Scientist: The target is a PqqD family protein from Eubacteriales, possibly just one domain of it. The binder is an antibody Fv, numbered sequentially along each chain.

Target sequence: MKYTKTISIDSLVRRAEYIDAADLNGEKVMMNLDKGRYFALNEVGSRIWDMMDRPLTVRDIVDAMTREYEIDEQSCAKEVLAFLGKMYDEELISVG

Starting design: VH: QVQLQQPGAELVKPGASVKMSCKASGYNFKLLGMTWVKQRPGQGLEWIGDIFPANGVTNYNEKFKSKATLTVDTSSSTAYMQLRSLTSEDSAVYYCARLDPDDDFAVLAMRYWGQGTSVTVSS VL: DIVLTQSPVSLAVSLGQRATISCRASESLYDSSNNYLYWYQQKPGQAPKLLIYRASNLESGIPARFSGSGSRTDFTLTIHPVEADDVATYYCQQLAKLPRTFGGGTKLEIK

Here is the predicted structure of the unmutated complex.
Amino acid sequence: MKYTKTISIDSLVRRAEYIDAADLNGEKVMMNLDKGRYFALNEVGSRIWDMMDRPLTVRDIVDAMTREYEIDEQSCAKEVLAFLGKMYDEELISVG
Amino acid sequence: QVQLQQPGAELVKPGASVKMSCKASGYNFKLLGMTWVKQRPGQGLEWIGDIFPANGVTNYNEKFKSKATLTVDTSSSTAYMQLRSLTSEDSAVYYCARLDPDDDFAVLAMRYWGQGTSVTVSS
Amino acid sequence: DIVLTQSPVSLAVSLGQRATISCRASESLYDSSNNYLYWYQQKPGQAPKLLIYRASNLESGIPARFSGSGSRTDFTLTIHPVEADDVATYYCQQLAKLPRTFGGGTKLEIK
């Protein structure tokens, strides 16, 4: 699906159903086998991926991240939204 | 510094098999995939397949499924390709290359290449 | 399989001039908001070297005189100004769909 809608703080996000993943010392490597594309997440990105075990809002993610890291809410929201936007573009997550 | 070391040449007889190595250094071998590419003079470049060391997942070009087998030895940070039932059509340079993020986290770019192994199949 | 057709097969360009190399795909390479088209330079006896990723993004360490453009099925590599060091064969590659495929190559010479 070609879709340019911006994810917002109130968006409900979840992992896409077809993503195969491997865990390497706390970092994730994800694979879209149909397209032959692989993705590597750093520690922070991997933590966000772990939170999406079940659907949750972007606000929920931001709240958890501000508790776990030294970052203000505005900066955290900006970075989380940017990260999730990239994941959505690559069909690694869905918004719904 | 990321390096992929390949043997320079292999001379083999028709009908035989050859197993060539690609020894990786300068990064965590399990983290990223390894791809293999064939180049014959005048034929350009052909993708053979990928292997991902973390879980052994492979993707093969269907053209090469009966010809090539990709494996890894994570203890030695080495990827291997075995070519079987060699014919003169298999005479080529074979490259390994690491699949790298091309931007943020997508692992697609073939950024680091070995220098290639020249396979010559002769009677 | 996605076929990539490069043109011309070879070209000769004077130093300081513009070289233009075309890559046409048999199917659209546009997916997930990106065009998965890559350009490589290969000099004799060497491995290919990545120049451009996702159609128009310049690889780190590659001179700005290399640029990529195009979308979907029609893509262009431009070298301007051409320098002697640019004598090589240039390949496009698509990563939109398996199997991964390359174009047939374009040989650049200085005239």

Where is the site?

Colleague: It spans the target's strands and loops from about A22 to L41, plus a helical stretch around K86 to E90. All structures here are computed, and every verdict on binding is a prediction drawn from a modeled interface, with nothing measured.

Scientist: The first round pairs heavy F105I with light Y30G. What happens?

Colleague: A large predicted loss. Heavy F105, in CDR-H3, lies against the target's F39, L41, K86, M87 and L92, and its backbone hydrogen-bonds to A40. Isoleucine may fill that mostly hydrophobic patch poorly. Light Y30 has no steady contact, though glycine could loosen CDR-L1. The variant cannot be placed confidently.

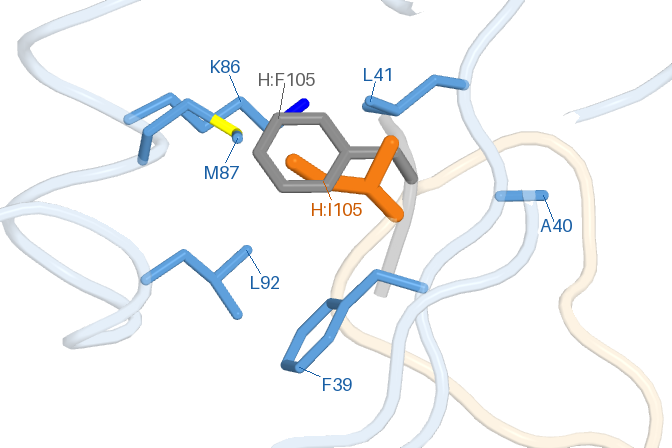
Heavy F105I near target F39, L41 and M87, with the old side chain gray, the new one orange and target residues blue. Throughout, dashed lines are the polar contacts of just the one model drawn; the text follows the consensus of the predictions, so the two can differ.

Scientist: What about light S32H with light R100L?

Colleague: Binding is predicted to be far worse. Light S32 hydrogen-bonds to the target's D89 backbone, and light R100, in CDR-L3, to its G36 backbone. Leucine's side chain cannot donate such a bond, and histidine may be too bulky, but no reliable pose emerges.

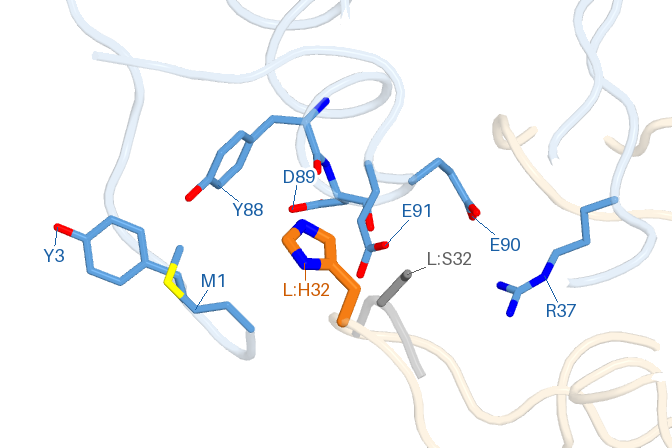
Light S32H laid onto the earlier design's pose, near target R37, D89 and E90.

Scientist: And heavy K30P with heavy V57I?

Colleague: The prediction is essentially unchanged. Proline in CDR-H1 rests against the target's L24, which lysine only grazes. In CDR-H2, isoleucine meets the target's M31 just as valine does. We keep the starting design.

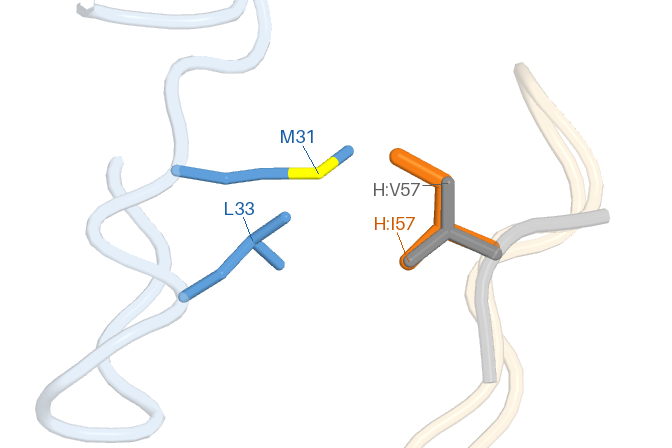
Heavy V57I beside target M31 and L33.

Scientist: How do light A96Y and light L98Q fare?

Colleague: They are computed to be unfavorable. In CDR-L3, light A96 brushes the target's K35 and R37, while light L98 leans on K35 and G36. Tyrosine might crowd that turn, and glutamine gives up a nonpolar surface, though the variant's placement is uncertain.

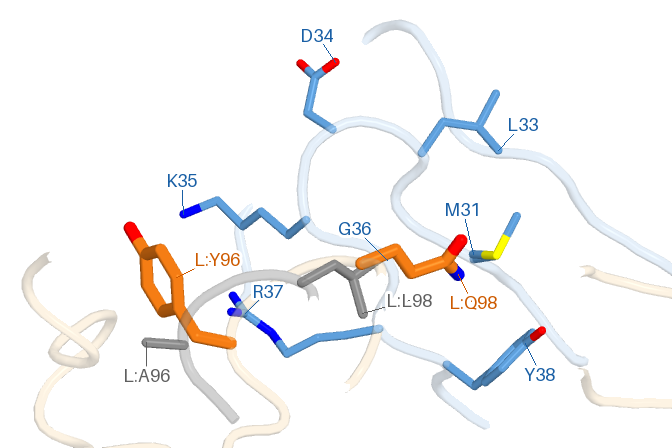
Light L98Q and A96Y near target K35, G36 and R37.

Scientist: What does light S32T do alone?

Colleague: It is predicted to bind about as well. Threonine keeps the hydroxyl and the bond to the target's D89 backbone, presses against that residue, and hydrogen-bonds to E91. Other contacts shift both ways: heavy L32 gains contact with target Y38, for example, while heavy N59 and V107 lose their hydrogen bonds to it. The changes may cancel, and the mutation is dropped.

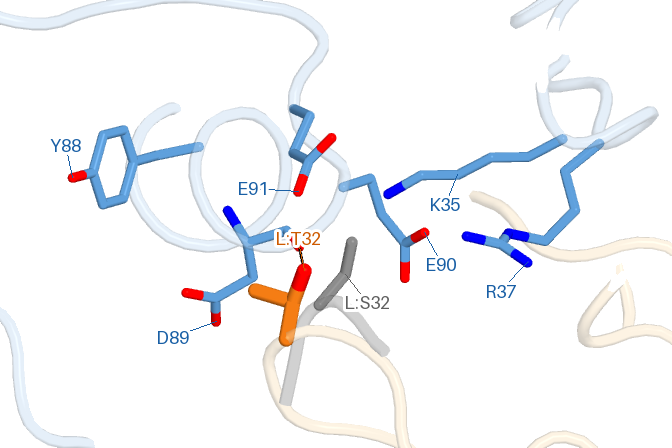
Light S32T near target D89, E90 and E91.

Scientist: Next is heavy V57S with light D31S.

Colleague: That pair is less likely to bind, by the model, and has no dependable pose. Light D31, in CDR-L1, forms salt bridges with the target's K35 and R37, which probably outweigh its closeness to the like-charged E91. Serine removes that charge and, at heavy 57, offers less nonpolar surface to target M31.

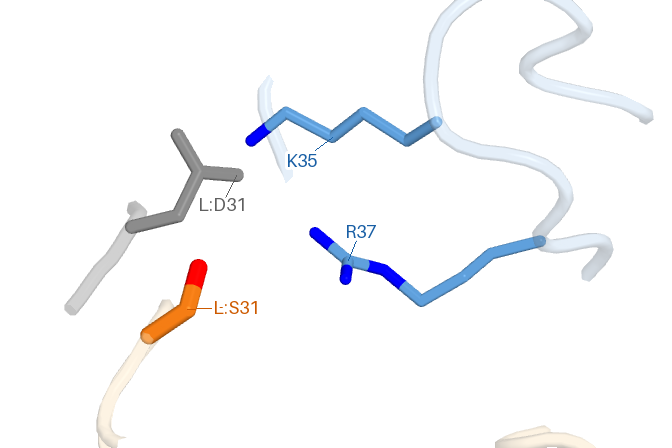
Light D31S beside target K35 and R37.

Scientist: Does heavy L108I make a difference?

Colleague: Hardly any is predicted. Both side chains sit against the target's R37 from CDR-H3, so the branching seems unimportant. The starting design remains the current lead.

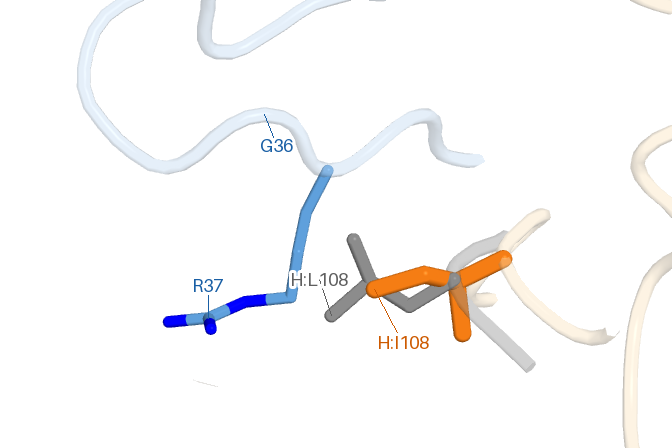
Heavy L108I beside target G36 and R37.

Scientist: What comes of heavy A106T with light L98V?

Colleague: A predicted gain, making this the current lead. Threonine in CDR-H3 keeps alanine's contact with the target's F39 and also reaches R37. The shorter valine only skims target L33 through G36. Heavy V57 now meets target L33, and heavy N59 moves its hydrogen bond from target Y38 to the L33 backbone. The fit may have settled differently, but neither mutation can be credited alone.

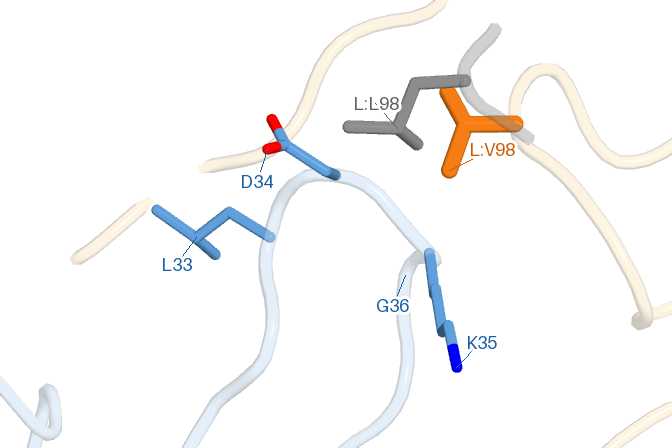
Light L98V beside target L33, D34, K35 and G36.

Scientist: On that lead, how about light S33N and light R100I?

Colleague: They are predicted to diminish binding sharply, leaving no trustworthy pose. Light S33 scarcely reaches the target's D89, whereas light R100 both touches G36 and hydrogen-bonds to its backbone. Losing arginine is the likelier cause, since isoleucine has no side-chain donor.

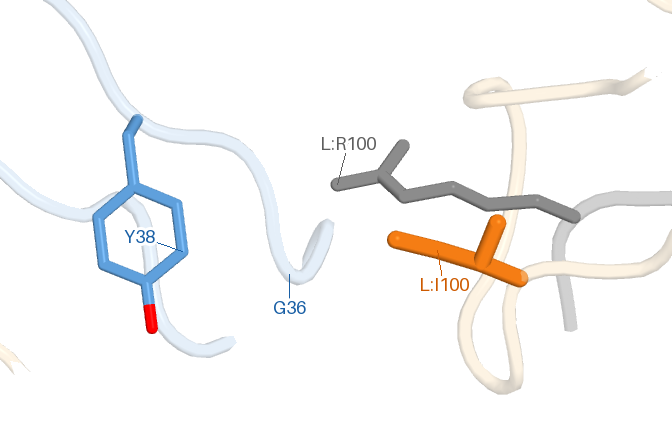
Light R100I near target G36 and Y38.

Scientist: And heavy L99Q with heavy F105W?

Colleague: The model makes binding much less likely and cannot settle on a placement. Heavy L99, in CDR-H3, supports the target's Y38 ring, a job less suited to polar glutamine. Heavy F105 now nestles among target F39, L41, F83, K86 and M87. Tryptophan is aromatic too, but may not fit that space.

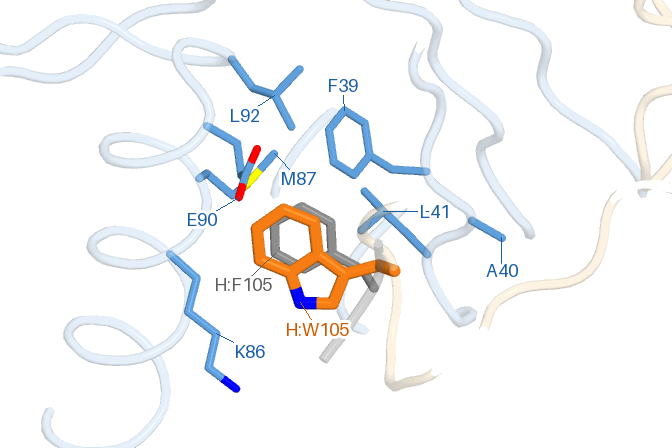
Heavy F105W near target F39, L41, K86 and M87.

Scientist: What if heavy F105K accompanies light S33N?

Colleague: That is computed to be strongly unfavorable, with the pose in doubt. Lysine would bring a positive charge into the hydrophobic patch, beside the target's own K86. Light S33 has only its faint contact with target D89, but asparagine there is never tested alone and cannot be cleared.

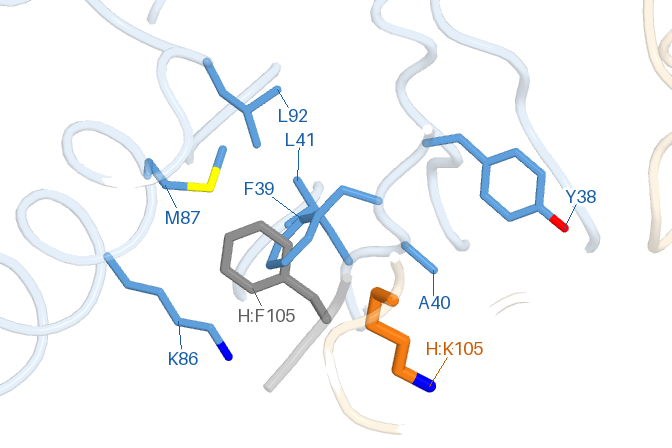
Heavy F105K near target F39, L41, K86 and M87.

Scientist: Then heavy D50N with heavy L108F?

Colleague: The predicted loss is large. Heavy D50, in CDR-H2, touches and hydrogen-bonds to the target's Y38, and neutral asparagine may be a weaker partner for it. Phenylalanine could crowd target R37, where leucine and isoleucine both fit. Without a confident structure, these remain guesses.

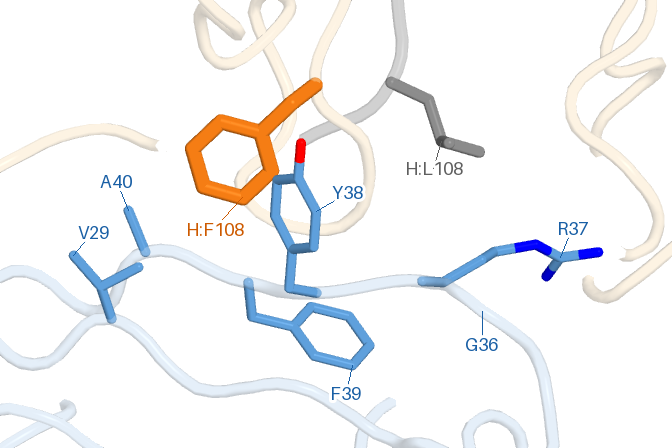
Heavy L108F near target R37, Y38 and F39.

Scientist: How do heavy L31K and heavy G33P turn out?

Colleague: Together they are predicted to boost binding, and both join the current lead. In CDR-H1, leucine only brushes the target's L24, E27 and V29, while lysine lies along L24 and forms a salt bridge with E27. Glycine has no steady contact, while proline meets target Y38 and may stiffen the loop. Light S32 also gains contact with target D89. Either mutation, or both, could be responsible.

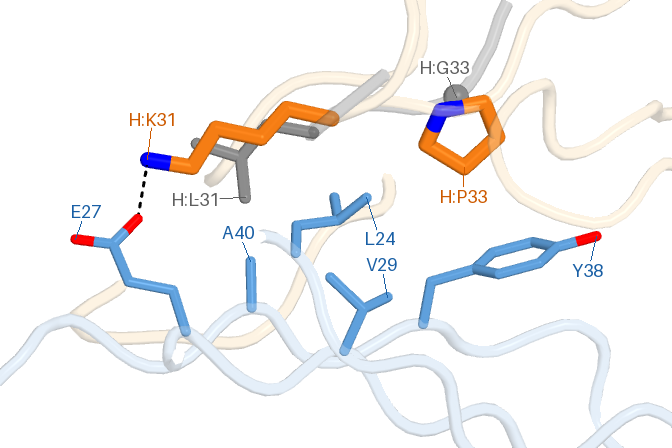
Heavy L31K and G33P near target L24, E27 and Y38.

Scientist: What about light A96V?

Colleague: Predicted binding stays about level, so alanine remains. This position now hydrogen-bonds to the target's R37 through its own backbone, which valine does equally well. Light S32 loses its new packing against target D89, at little apparent cost.

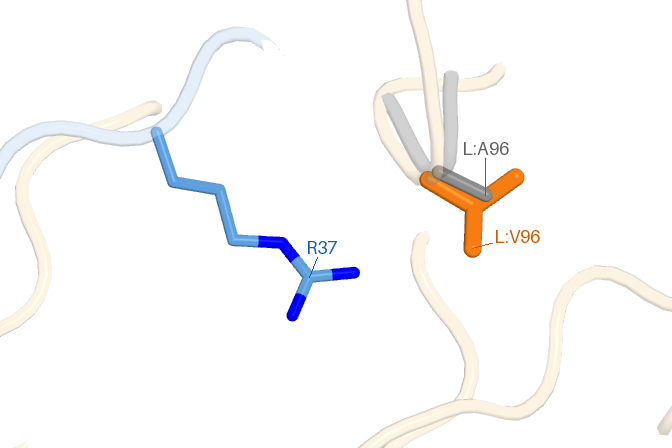
Light A96V beside target R37.

Scientist: And heavy D103W with light R100E?

Colleague: This variant is predicted to bind far worse, with no convincing pose. Heavy D103, in CDR-H3, has a salt bridge with the target's K86 that tryptophan cannot make. Glutamate reverses the charge at light 100 and cannot replace arginine as a donor to the target's G36 backbone.

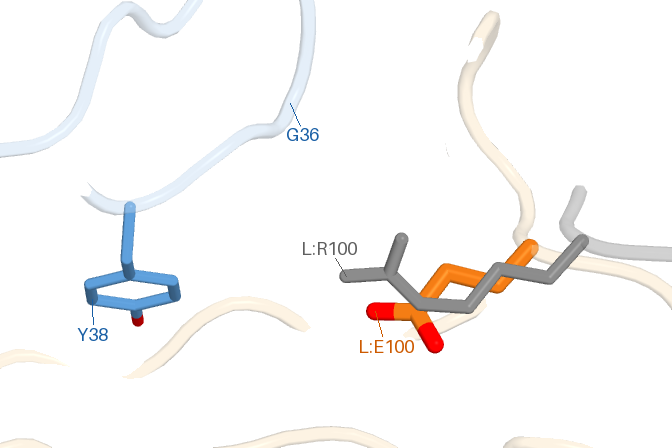
Light R100E near target G36 and Y38.

Scientist: What does heavy P101I do?

Colleague: It is more likely to bind, by the model, and becomes the current lead. Proline has no steady contact, and isoleucine only grazes the target's A40, which hardly explains the gain. Removing proline may let CDR-H3 adjust.

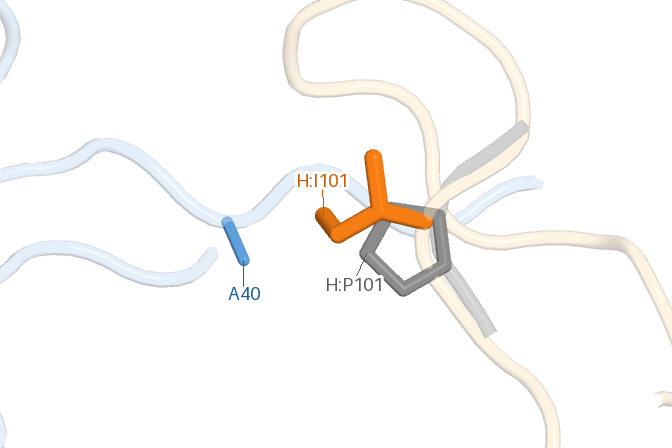
Heavy P101I beside target A40.

Scientist: Which design is best overall?

Colleague: That one, carrying heavy L31K, G33P, P101I and A106T with light L98V. It is predicted to bind far better than the start, and its modeled interface is confident.

Final design: VH: QVQLQQPGAELVKPGASVKMSCKASGYNFKKLPMTWVKQRPGQGLEWIGDIFPANGVTNYNEKFKSKATLTVDTSSSTAYMQLRSLTSEDSAVYYCARLDIDDDFTVLAMRYWGQGTSVTVSS VL: DIVLTQSPVSLAVSLGQRATISCRASESLYDSSNNYLYWYQQKPGQAPKLLIYRASNLESGIPARFSGSGSRTDFTLTIHPVEADDVATYYCQQLAKVPRTFGGGTKLEIK

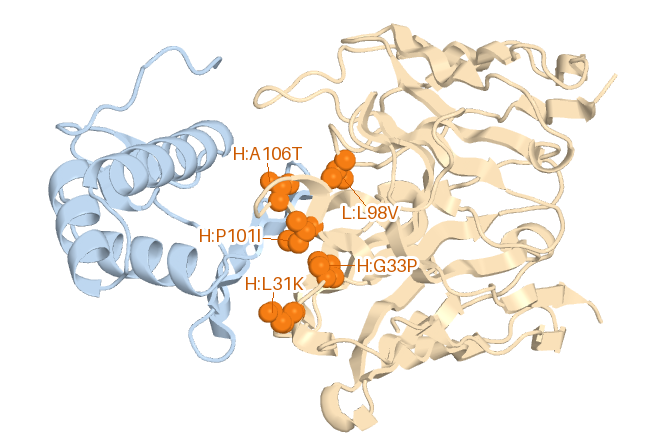
The final complex, with the target pale blue, the binder pale orange and side chains that differ from the start as orange spheres.

Scientist: So what does this target want from a binder?

Colleague: The predictions favor a CDR-H3 that pairs backbone to backbone with target Y38 and A40, through heavy V107 and F105, and sets phenylalanine into the patch around F39, L41 and M87. Target Y38 suits nonpolar neighbors at heavy 33 and 99 and an aspartate at heavy 50. Charges should be complementary: heavy K31 for target E27, heavy D103 for K86, and light D31 for K35 and R37. Light R100 supplies a donor to the target's G36 backbone.

The preferred design also has threonine at heavy 106, isoleucine at heavy 101 and valine at light 98. Modest swaps look neutral at heavy 57 and 108 and light 32 and 96. The predictions argue against replacing heavy F105 or light R100, removing those aspartates, or adding bulky rings at heavy 108 and light 32 or 96, although each warning comes from paired mutations.